Interviewer: What kind of surface does the binder cover?

Designer: A patch of strands and loops on a bacterial acyltransferase, where hydrophobic side chains mix with polar and charged ones. All the structures and outcomes here are computed, with binding judged from modelled interfaces and never measured.

Interviewer: The target sequence is: MPYRNAPISIEDGAWIGAKTTVCPGVTVHRNAILTVGSVATKDMEENGIYQGNPAVKIRERIIKGIQ

The binder is an antibody Fv, numbered sequentially along each chain, and it starts as: VH: EVQLVESGGGVVQPGGSLRLSCVASGFTLSDYNSNWVRQAPGKGLEWVAFVLSKTNSKYYAESVRGRFTISRDDSKNTVFLQMDSLRPEDTAIYYCAKNGVDPETGDILLYFEHWGQGTLVTVSS VL: QSALTQPASVSGSPGQSITISCTGTTSDIGFLDYVSWYQQHPGKAPKAIIFDLDERPSGISNRFSGSKFGNTASLTISGLQAEDEADYYCAAWDIDTNTLFGGGTKVTVL

Computed backbone of the complex, before any changes:
């Protein structure tokens, strides 16, 4: 059985939604979001919101609560 | 002018099926996410389903998962909702709605920018 | 169970400001700023009045404003007018469940 040992890296402020998959070797960068039921097959850019299977960037995150 | 026109509502018995259509004009449906949102008589809004334009990924509320199927026909600029195994609690006005898009960045905005007038589905004996 | 909580009704006199609250959780209003508000007059489809927490779609009066504190978003209507009498729904995009709606608030202009 082939064995994939590539690490998964999830950086600060990232959120991985319910019922998602993050594939081996994927980095979820700072503040990136993987939405419910999505499959991340490639690295997710900082502040990116990713949706779908395979997940694609649908929007850059807005952070309004920081003054 | 952006318009969304729903059709296919009607009266059906429990366990029955209906197919709703939403014809879009003034924009290309495949450039946006298409949503169905329903409102039971005298009640609030409930999101039902959407299809993500970029990947054709389909998402459903738990209350309808396994019974409803969203689809689209880009050649007719139309989104559909196939509703099977209908229950009395599915009685509602069904709206089709599209998300906004930021014209400068192409970002999908996470709100319902345009709504149709709705089509009434009544599930009763 | 993850529905957003709104008061059932809010009333005010013409010219006053009123505020409608919308309380959610960390996975929607607390963590993200994707709150929208919809106005619905009787017999009509909903109409977006606020998106992205505090942005107004084109053609929406600046009397409508949005904000949040913690897990609670707020819609403020200043200079209340008779045509503002309607049902108002908040919505929040929730990372784990997609779009959630509040139960709606009936605004009465006295």
């Amino acid at each position: 059985m082939p064995y994939r040992n590539a690490p998964i890296s999830i950086e600060d402020g990232a959120w991985i939604g319910a019922k998602t998959t993050v594939c081996p070797g994927v980095t979820v960068h700072r503040n990136a979001i993987l939405t419910v039921g999505s499959v991340a097959t490639k690295d997710m850019e900082e502040n990116g919101i990713y949706q779908g299977n395979p997940a694609v960037k649908i929007r850059e995150r807005i952070i309004k609560g920081i003054q | 002018e952006v318009q969304l026109v729903e059709s296919g509502g009607g009266v059906v018995q429990p366990g029955g099926s209906l197919r709703l259509s939403c014809v879009a004009s003034g924009f290309t449906l495949s450039d946006y996410n298409s949503n169905w949102v329903r409102q039971a008589p005298g009640k609030g809004l409930e999101w039902v389903a959407f299809v993500l334009s970029k990947t054709n990924s389909k998402y459903y509320a738990e209350s309808v998962r396994g019974r409803f199927t969203i689809s689209r026909d880009d050649s007719k600029n139309t989104v559909f909702l196939q509703m099977d195994s209908l229950r009395p609690e599915d009685t509602a006005i069904y709206y089709c709605a599209k998300n906004g898009v930021d014209p400068e960045t192409g970002d999908i905005l996470l709100y319902f920018e345009h709504w149709g007038q709705g089509t009434l589905v009544t599930v009763s004996s | 169970q993850s529905a957003l909580t709104q008061p059932a009704s809010v009333s005010g006199s013409p010219g006053q400001s009123i505020t409608i609250s919308c309380t959610g959780t960390t996975s929607d209003i607390g963590f993200l700023d994707y709150v929208s508000w919809y106005q619905q007059h009787p017999g009509k489809a909903p109409k977006a009045i606020i998106f992205d927490l505090d942005e107004r779609p084109s053609g929406i009066s600046n009397r409508f404003s949005g904000s949040k504190f913690g897990n609670t978003a707020s819609l403020t209507i200043s200079g209340l007018q008779a045509e503002d009498e309607a049902d108002y729904y908040c919505a929040a995009w929730d990372i784990d469940t997609n779009t959630l709606f509040g139960g709606g608030t009936k605004v009465t202009v006295l």

The first variant swaps heavy L52R in CDR-H2 and light I95V in CDR-L3. What do the old residues touch?

Designer: That is unknown, because the starting design has no reliable placement on the target. The variant ranks worse. It is also unplaced, so contacts cannot explain the drop, and the start remains the reference, the design to beat.

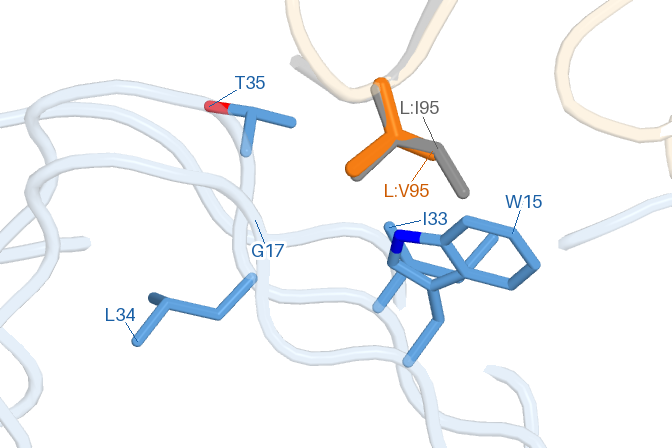
Light I95V near target Trp15, Gly17 and Ile33, with the old side chain gray, the new one orange and target residues blue. Throughout, dashed lines are the polar contacts of just the one model drawn; the text goes by what most predictions agree on, which may be fewer bonds.

Interviewer: What about light S27T in CDR-L1 with light I95M?

Designer: Again the old residues have no known partners. This one ranks about level with the reference. Both swaps roughly preserve side-chain character, and the binding position stays unresolved.

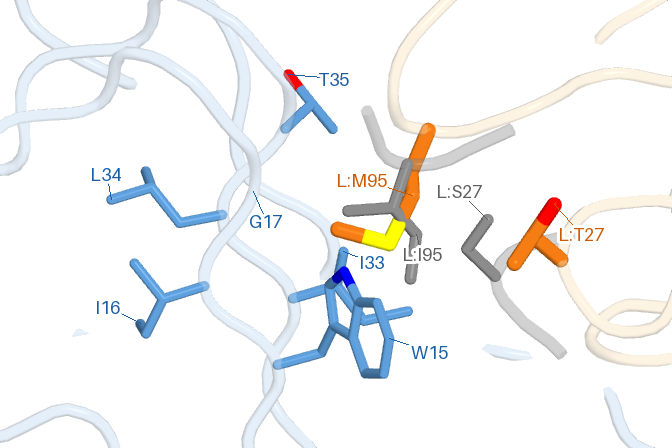
Light I95M and S27T, with target Trp15, Ile33 and Thr35.

Interviewer: And heavy Y59F in CDR-H2 with heavy L110F in CDR-H3?

Designer: From that same unplaced start, the pair ranks better and becomes the reference. A defined pose appears, with heavy Phe59 against target Gln51 and heavy Phe110 against target Ile49, Ile58 and Arg59. A broad ring plausibly suits those isoleucines and the arginine's hydrocarbon stem, though either swap could be responsible.

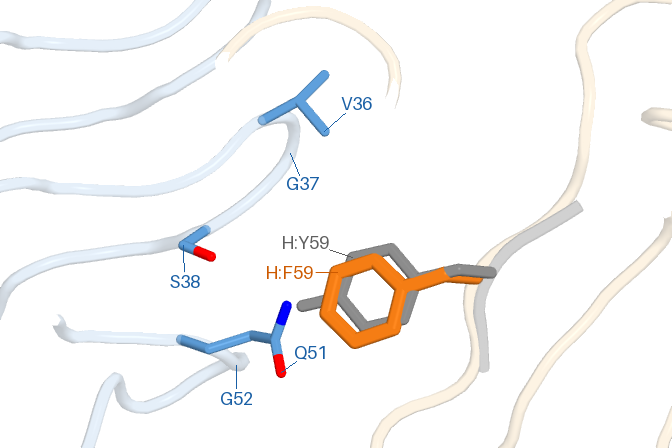
Heavy Y59F beside target Val36, Ser38 and Gln51.

Interviewer: How do light S27L and W93T fare?

Designer: Light Ser27 rests against target Trp15, and light Trp93 in CDR-L3 covers target Thr35 and Ile49. The variant is expected to be a far weaker binder, and its pose becomes uncertain. Threonine cannot span the area an indole ring covers, which is a likely cause, but the leucine may contribute.

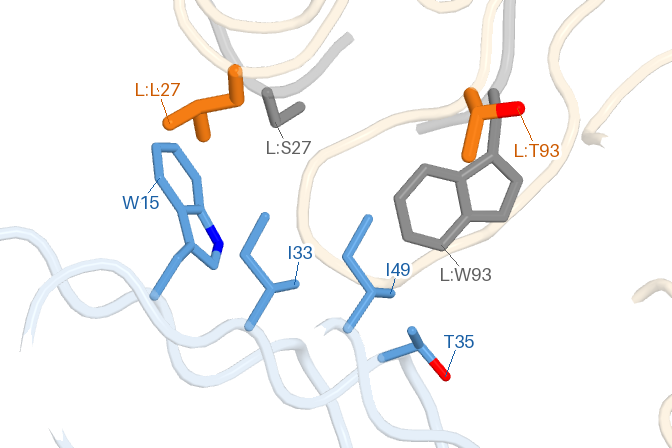
Light W93T and S27L laid onto the earlier design's pose, with target Trp15, Thr35 and Ile49.

Interviewer: Next come heavy S57L and light Y34L.

Designer: Heavy Ser57 in CDR-H2 hydrogen-bonds to the backbone of target Asn53. Light Tyr34 in CDR-L1 lies against target Ile49, Arg59 and Ile62, and hydrogen-bonds to the Ile62 backbone. This ranks far worse, with no dependable pose. Leucine's side chain cannot hydrogen-bond, so both sites probably lose something.

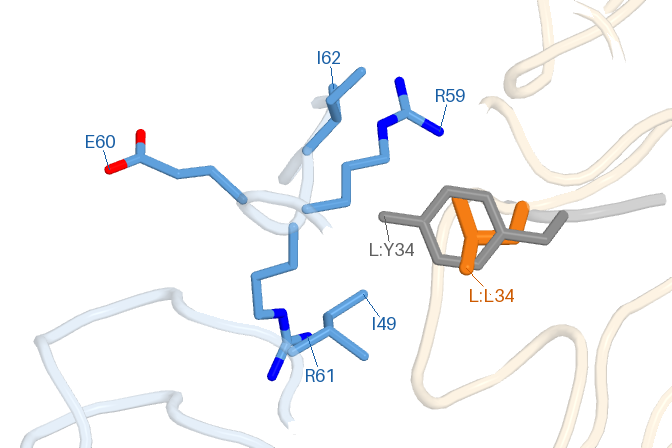
Light Y34L near target Ile49, Arg59 and Ile62.

Interviewer: What does heavy I108V do alone?

Designer: Heavy Ile108 in CDR-H3 touches target Ile58, and their backbones hydrogen-bond. The ranking is essentially unchanged. Valine keeps both interactions, suggesting that the extra carbon adds little. The reference keeps isoleucine.

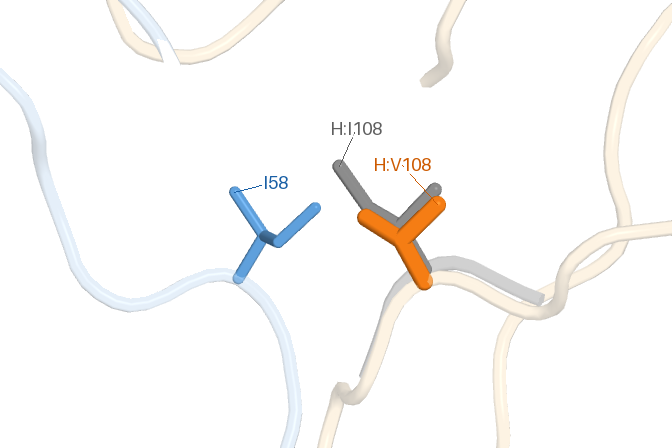
Heavy I108V next to target Ile58.

Interviewer: Take heavy F50L and L109Q with light Y34R and D54N.

Designer: Heavy Phe50 meets target Gln51, and heavy Leu109 only grazes target Arg59. Light Tyr34 has the contacts I described, and light Asp54 in CDR-L2 forms a salt bridge with target Lys64. The expected binding is far weaker, and the model cannot place the variant. Adding a positive charge near target Arg59 while removing a negative one near Lys64 looks unfavorable, but losing the aromatic rings could matter as much.

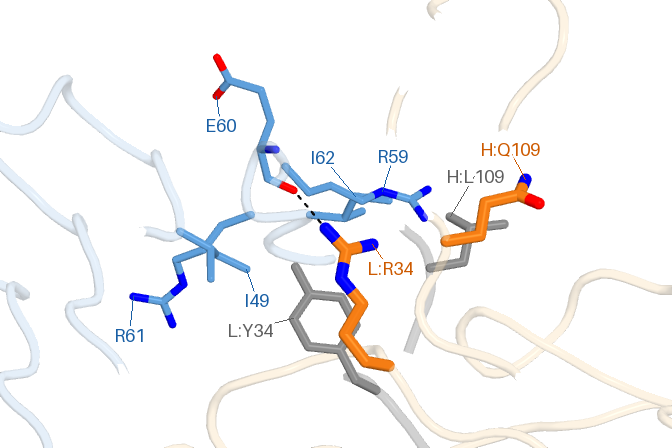
Light Y34R and heavy L109Q, with target Ile49, Arg59 and Ile62.

Interviewer: And heavy F59R with light I95F?

Designer: Heavy Phe59 sits against target Gln51. Light Ile95 nestles against target Trp15 and Ile33, with a hydrogen bond between its backbone and that of target Val36. The variant ranks worse and has no clear pose. Phenylalanine may fit poorly where the branched isoleucine sat, or arginine may be a poor substitute for the heavy-chain ring.

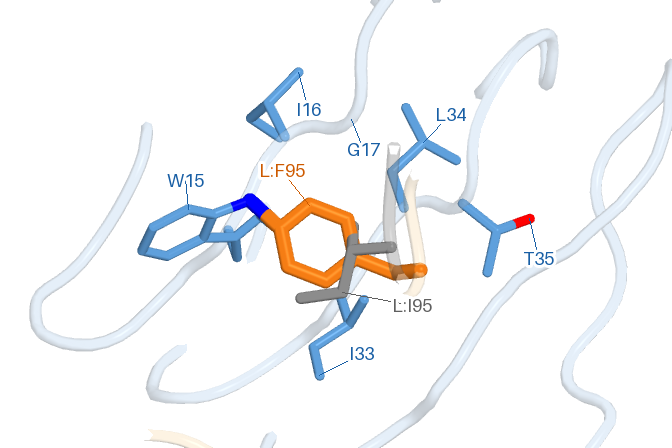
Light I95F among target Trp15, Gly17 and Ile33.

Interviewer: What happens with heavy S57N, F59A and F110W plus light S27F?

Designer: On the heavy chain, Ser57 bonds to the target Asn53 backbone, Phe59 meets target Gln51, and Phe110 covers target Ile49, Ile58 and Arg59. Light Ser27 touches target Trp15. Together the swaps rank far worse, leaving the pose in doubt. Alanine removes a ring while the others add bulk, so both a gap and crowding are possible.

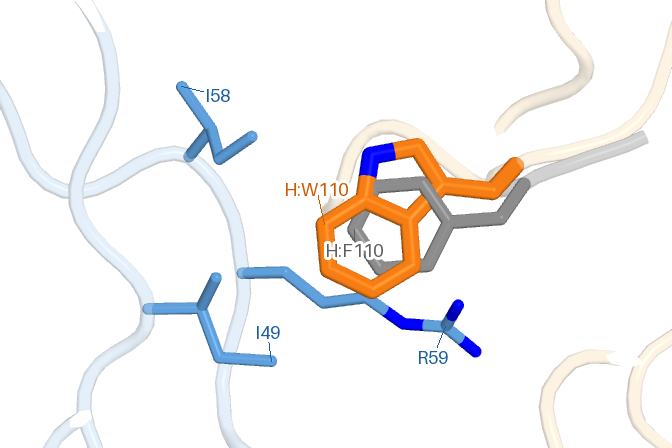
Heavy F110W beside target Ile49, Ile58 and Arg59.

Interviewer: How about just light D96N?

Designer: Light Asp96 in CDR-L3 touches target Ala18 and hydrogen-bonds to its backbone. The variant ranks about the same and is not carried forward. Asparagine maintains both contacts, so the negative charge seems unnecessary.

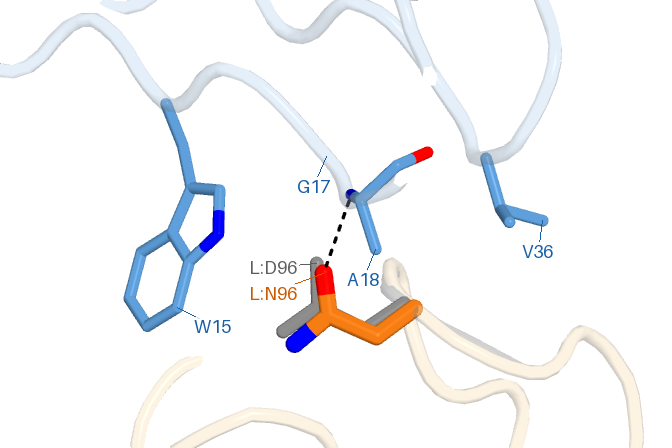
Light D96N near target Gly17 and Ala18.

Interviewer: And light N98L, in the same loop?

Designer: Light Asn98 only brushes target Val36 and Gln51. With leucine, the design is expected to be a stronger binder, and it becomes the reference. Light Leu98 settles against Val36, probably a better partner for that hydrophobic side chain than an amide is.

Other contacts shift too. Heavy Lys54 gains a hydrogen bond to the target Lys57 backbone, light Leu32 reaches target Trp15, and light Ile95 reaches target Gly17. Meanwhile heavy Glu62 loses its salt bridge to target Lys19, light Thr26 leaves Trp15, and light Phe31 leaves target Ile33. The benefit may therefore not be purely local.

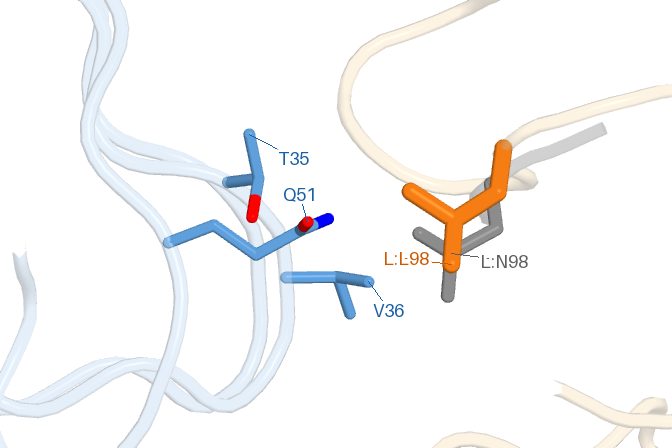
Light N98L with target Thr35, Val36 and Gln51.

Interviewer: What of heavy D107N with light F31I, D33V and I95R?

Designer: Heavy Asp107 touches target Arg59 and hydrogen-bonds to the target Glu60 backbone. Light Phe31 meets target Trp15, while light Asp33 touches target Ile62 and Lys64 and bonds to the Lys64 backbone. Light Ile95 contacts target Trp15, Gly17, Ile33 and the Val36 backbone.

The variant ranks worse. Heavy Asn107 loses the Glu60 bond, light Val33 keeps only Ile62, and light Glu55 loses a salt bridge to Lys64. Light Ile31 still meets Trp15, and light Arg95 gains a bond to the target Ile16 backbone but gives up Ile33. Removing acidic groups beside the target's basic residues may be part of the cost.

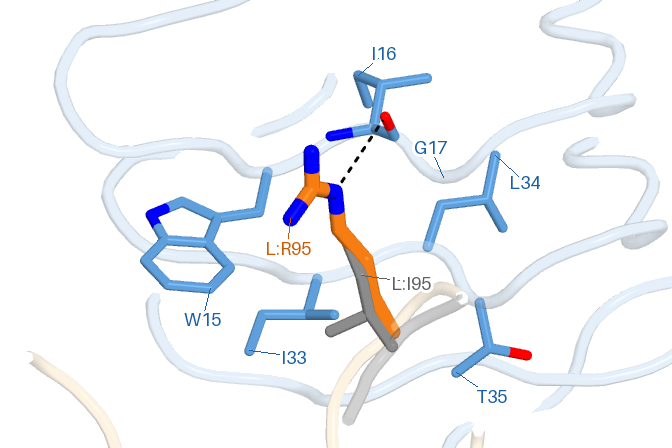
Light I95R with target Trp15, Ile16, Gly17 and Ile33.

Interviewer: Consider heavy S34T and T55V with light L53V and D96N.

Designer: Heavy Ser34 in CDR-H1 has no lasting target contact, and heavy Thr55 in CDR-H2 touches target Val56. Light Leu53 in CDR-L2 leans on target Lys64, and light Asp96 bonds to the target Ala18 backbone.

This ranks better, so all four swaps enter the reference. Heavy Val55 touches target Pro54 as well as Val56, while heavy Thr34 stays clear of the target. Light Val53 only skims Lys64, light Asn96 keeps its bond, and heavy Lys54 loses its bond to target Lys57. The added hydrophobic contact might help, but nothing isolates it.

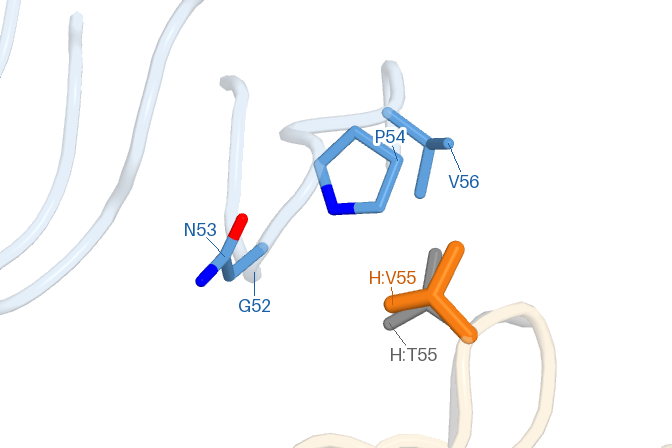
Heavy T55V beside target Pro54 and Val56.

Interviewer: Does heavy I108V behave differently in this setting?

Designer: Heavy Ile108 still has its side-chain contact and backbone bond with target Ile58. Again the ranking hardly moves, and the reference stands. Valine preserves both, while heavy Lys54 regains its bond to target Lys57 and heavy Val55 slips off target Pro54.

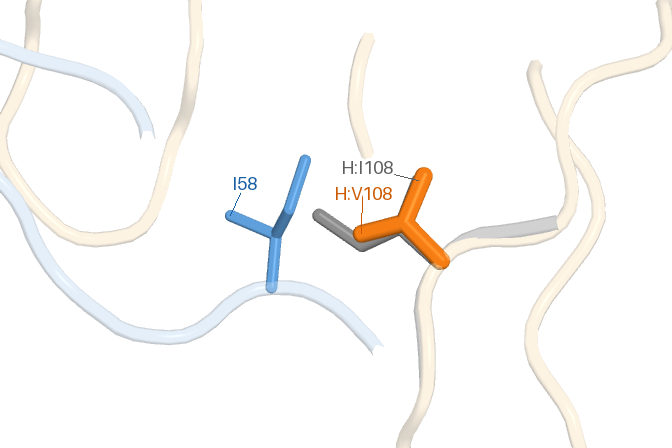
Heavy I108V with target Ile58.

Interviewer: What about light E55L and L98V?

Designer: Light Glu55 in CDR-L2 has no persistent contact in this reference, and light Leu98 rests on target Val36. The pair is expected to bind more weakly. Neither new residue holds a contact with the target. Valine is probably too short to reach Val36, although the lost negative charge may also count.

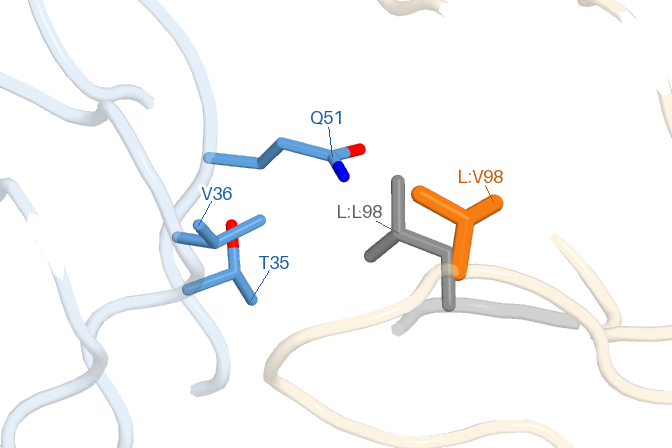
Light L98V near target Thr35, Val36 and Gln51.

Interviewer: And light Y34L with L98T?

Designer: Light Tyr34 now lies against target Ile49 and Arg59, with light Leu98 against target Val36. This variant ranks far worse. Light Leu34 only grazes Arg59, and light Thr98 hardly reaches Val36. Light Asn96 gains contact with target Ala18, but light Leu32 leaves target Trp15 and light Trp93 leaves Ile49. The smaller side chains seem to loosen the surrounding light-chain contacts.

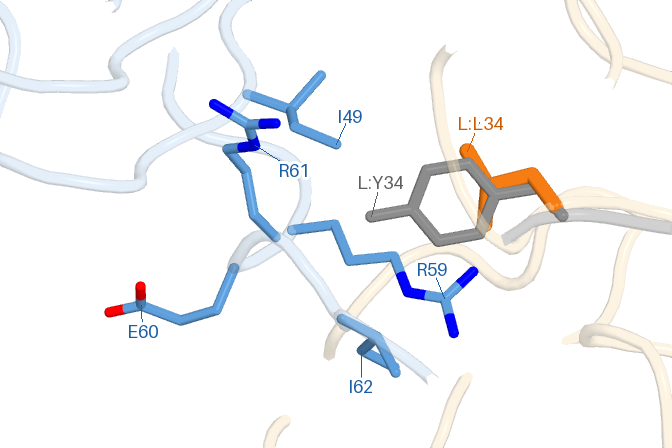
Light Y34L with target Ile49 and Arg59.

Interviewer: How does heavy V55G do with heavy I108V?

Designer: Heavy Val55 touches target Pro54 and Val56, and heavy Ile108 pairs with target Ile58. The result ranks about even with the reference, which stays. Heavy Val108 keeps its interactions, but heavy Gly55 has no lasting contact. That weakens the idea that the valine's contacts drove the earlier gain.

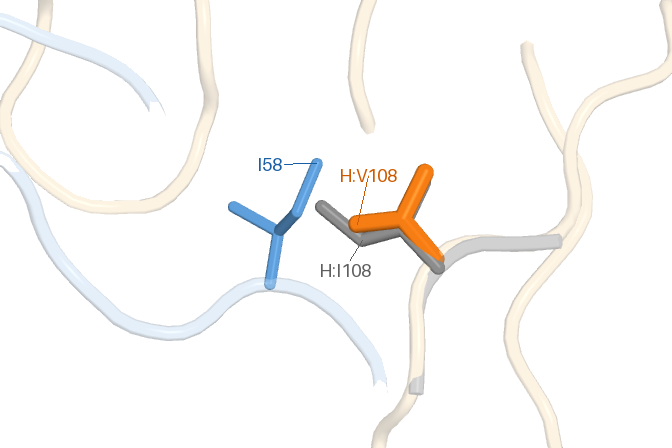
Heavy I108V against target Ile58.

Interviewer: Which design is best overall?

Designer: The one carrying heavy S34T, T55V, Y59F and L110F with light L53V, D96N and N98L. It ranks far better than the start, though its predicted interface is only moderately confident.

Its sequence is: VH: EVQLVESGGGVVQPGGSLRLSCVASGFTLSDYNTNWVRQAPGKGLEWVAFVLSKVNSKFYAESVRGRFTISRDDSKNTVFLQMDSLRPEDTAIYYCAKNGVDPETGDILFYFEHWGQGTLVTVSS VL: QSALTQPASVSGSPGQSITISCTGTTSDIGFLDYVSWYQQHPGKAPKAIIFDVDERPSGISNRFSGSKFGNTASLTISGLQAEDEADYYCAAWDINTLTLFGGGTKVTVL

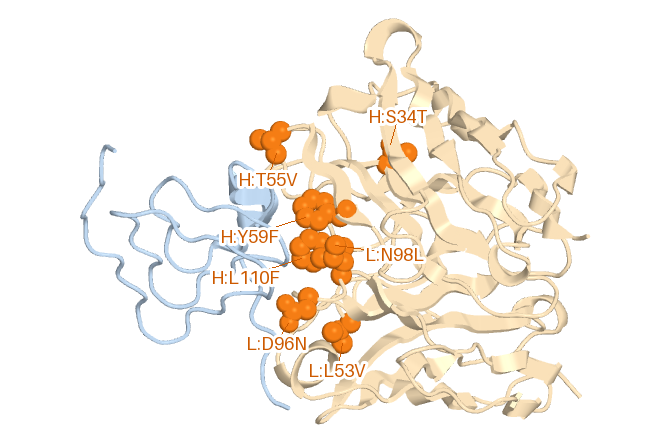
The final complex, with the target pale blue, the binder pale orange and side chains that differ from the start as orange spheres.

Interviewer: So what does this target want from a binder?

Designer: The predictions favor aromatic rings around target Ile49, Ile58 and Arg59, supplied by heavy Phe110 and light Tyr34 and Trp93, with heavy Phe50 and Phe59 against target Gln51. They favor leucine at light 98 to reach target Val36, the only gain traced to a single swap. Light Ile95 appears to suit the area around target Trp15 and Ile33.

The favored design also meets the target's basic residues with acids: light Asp52 pairs with Arg59 and light Asp54 with Lys64, with heavy Asp107 and light Asp33 nearby. Small polar residues at heavy 57 and light 96 bond to exposed target backbone. Heavy 108 accepts isoleucine or valine, light 96 aspartate or asparagine, and heavy 55 even glycine.

The predictions argue against shrinking the aromatic residues, shortening light 98, removing the acids or introducing arginine at the positions tried. Those warnings all come from combined swaps, so the blame on any one position remains an inference.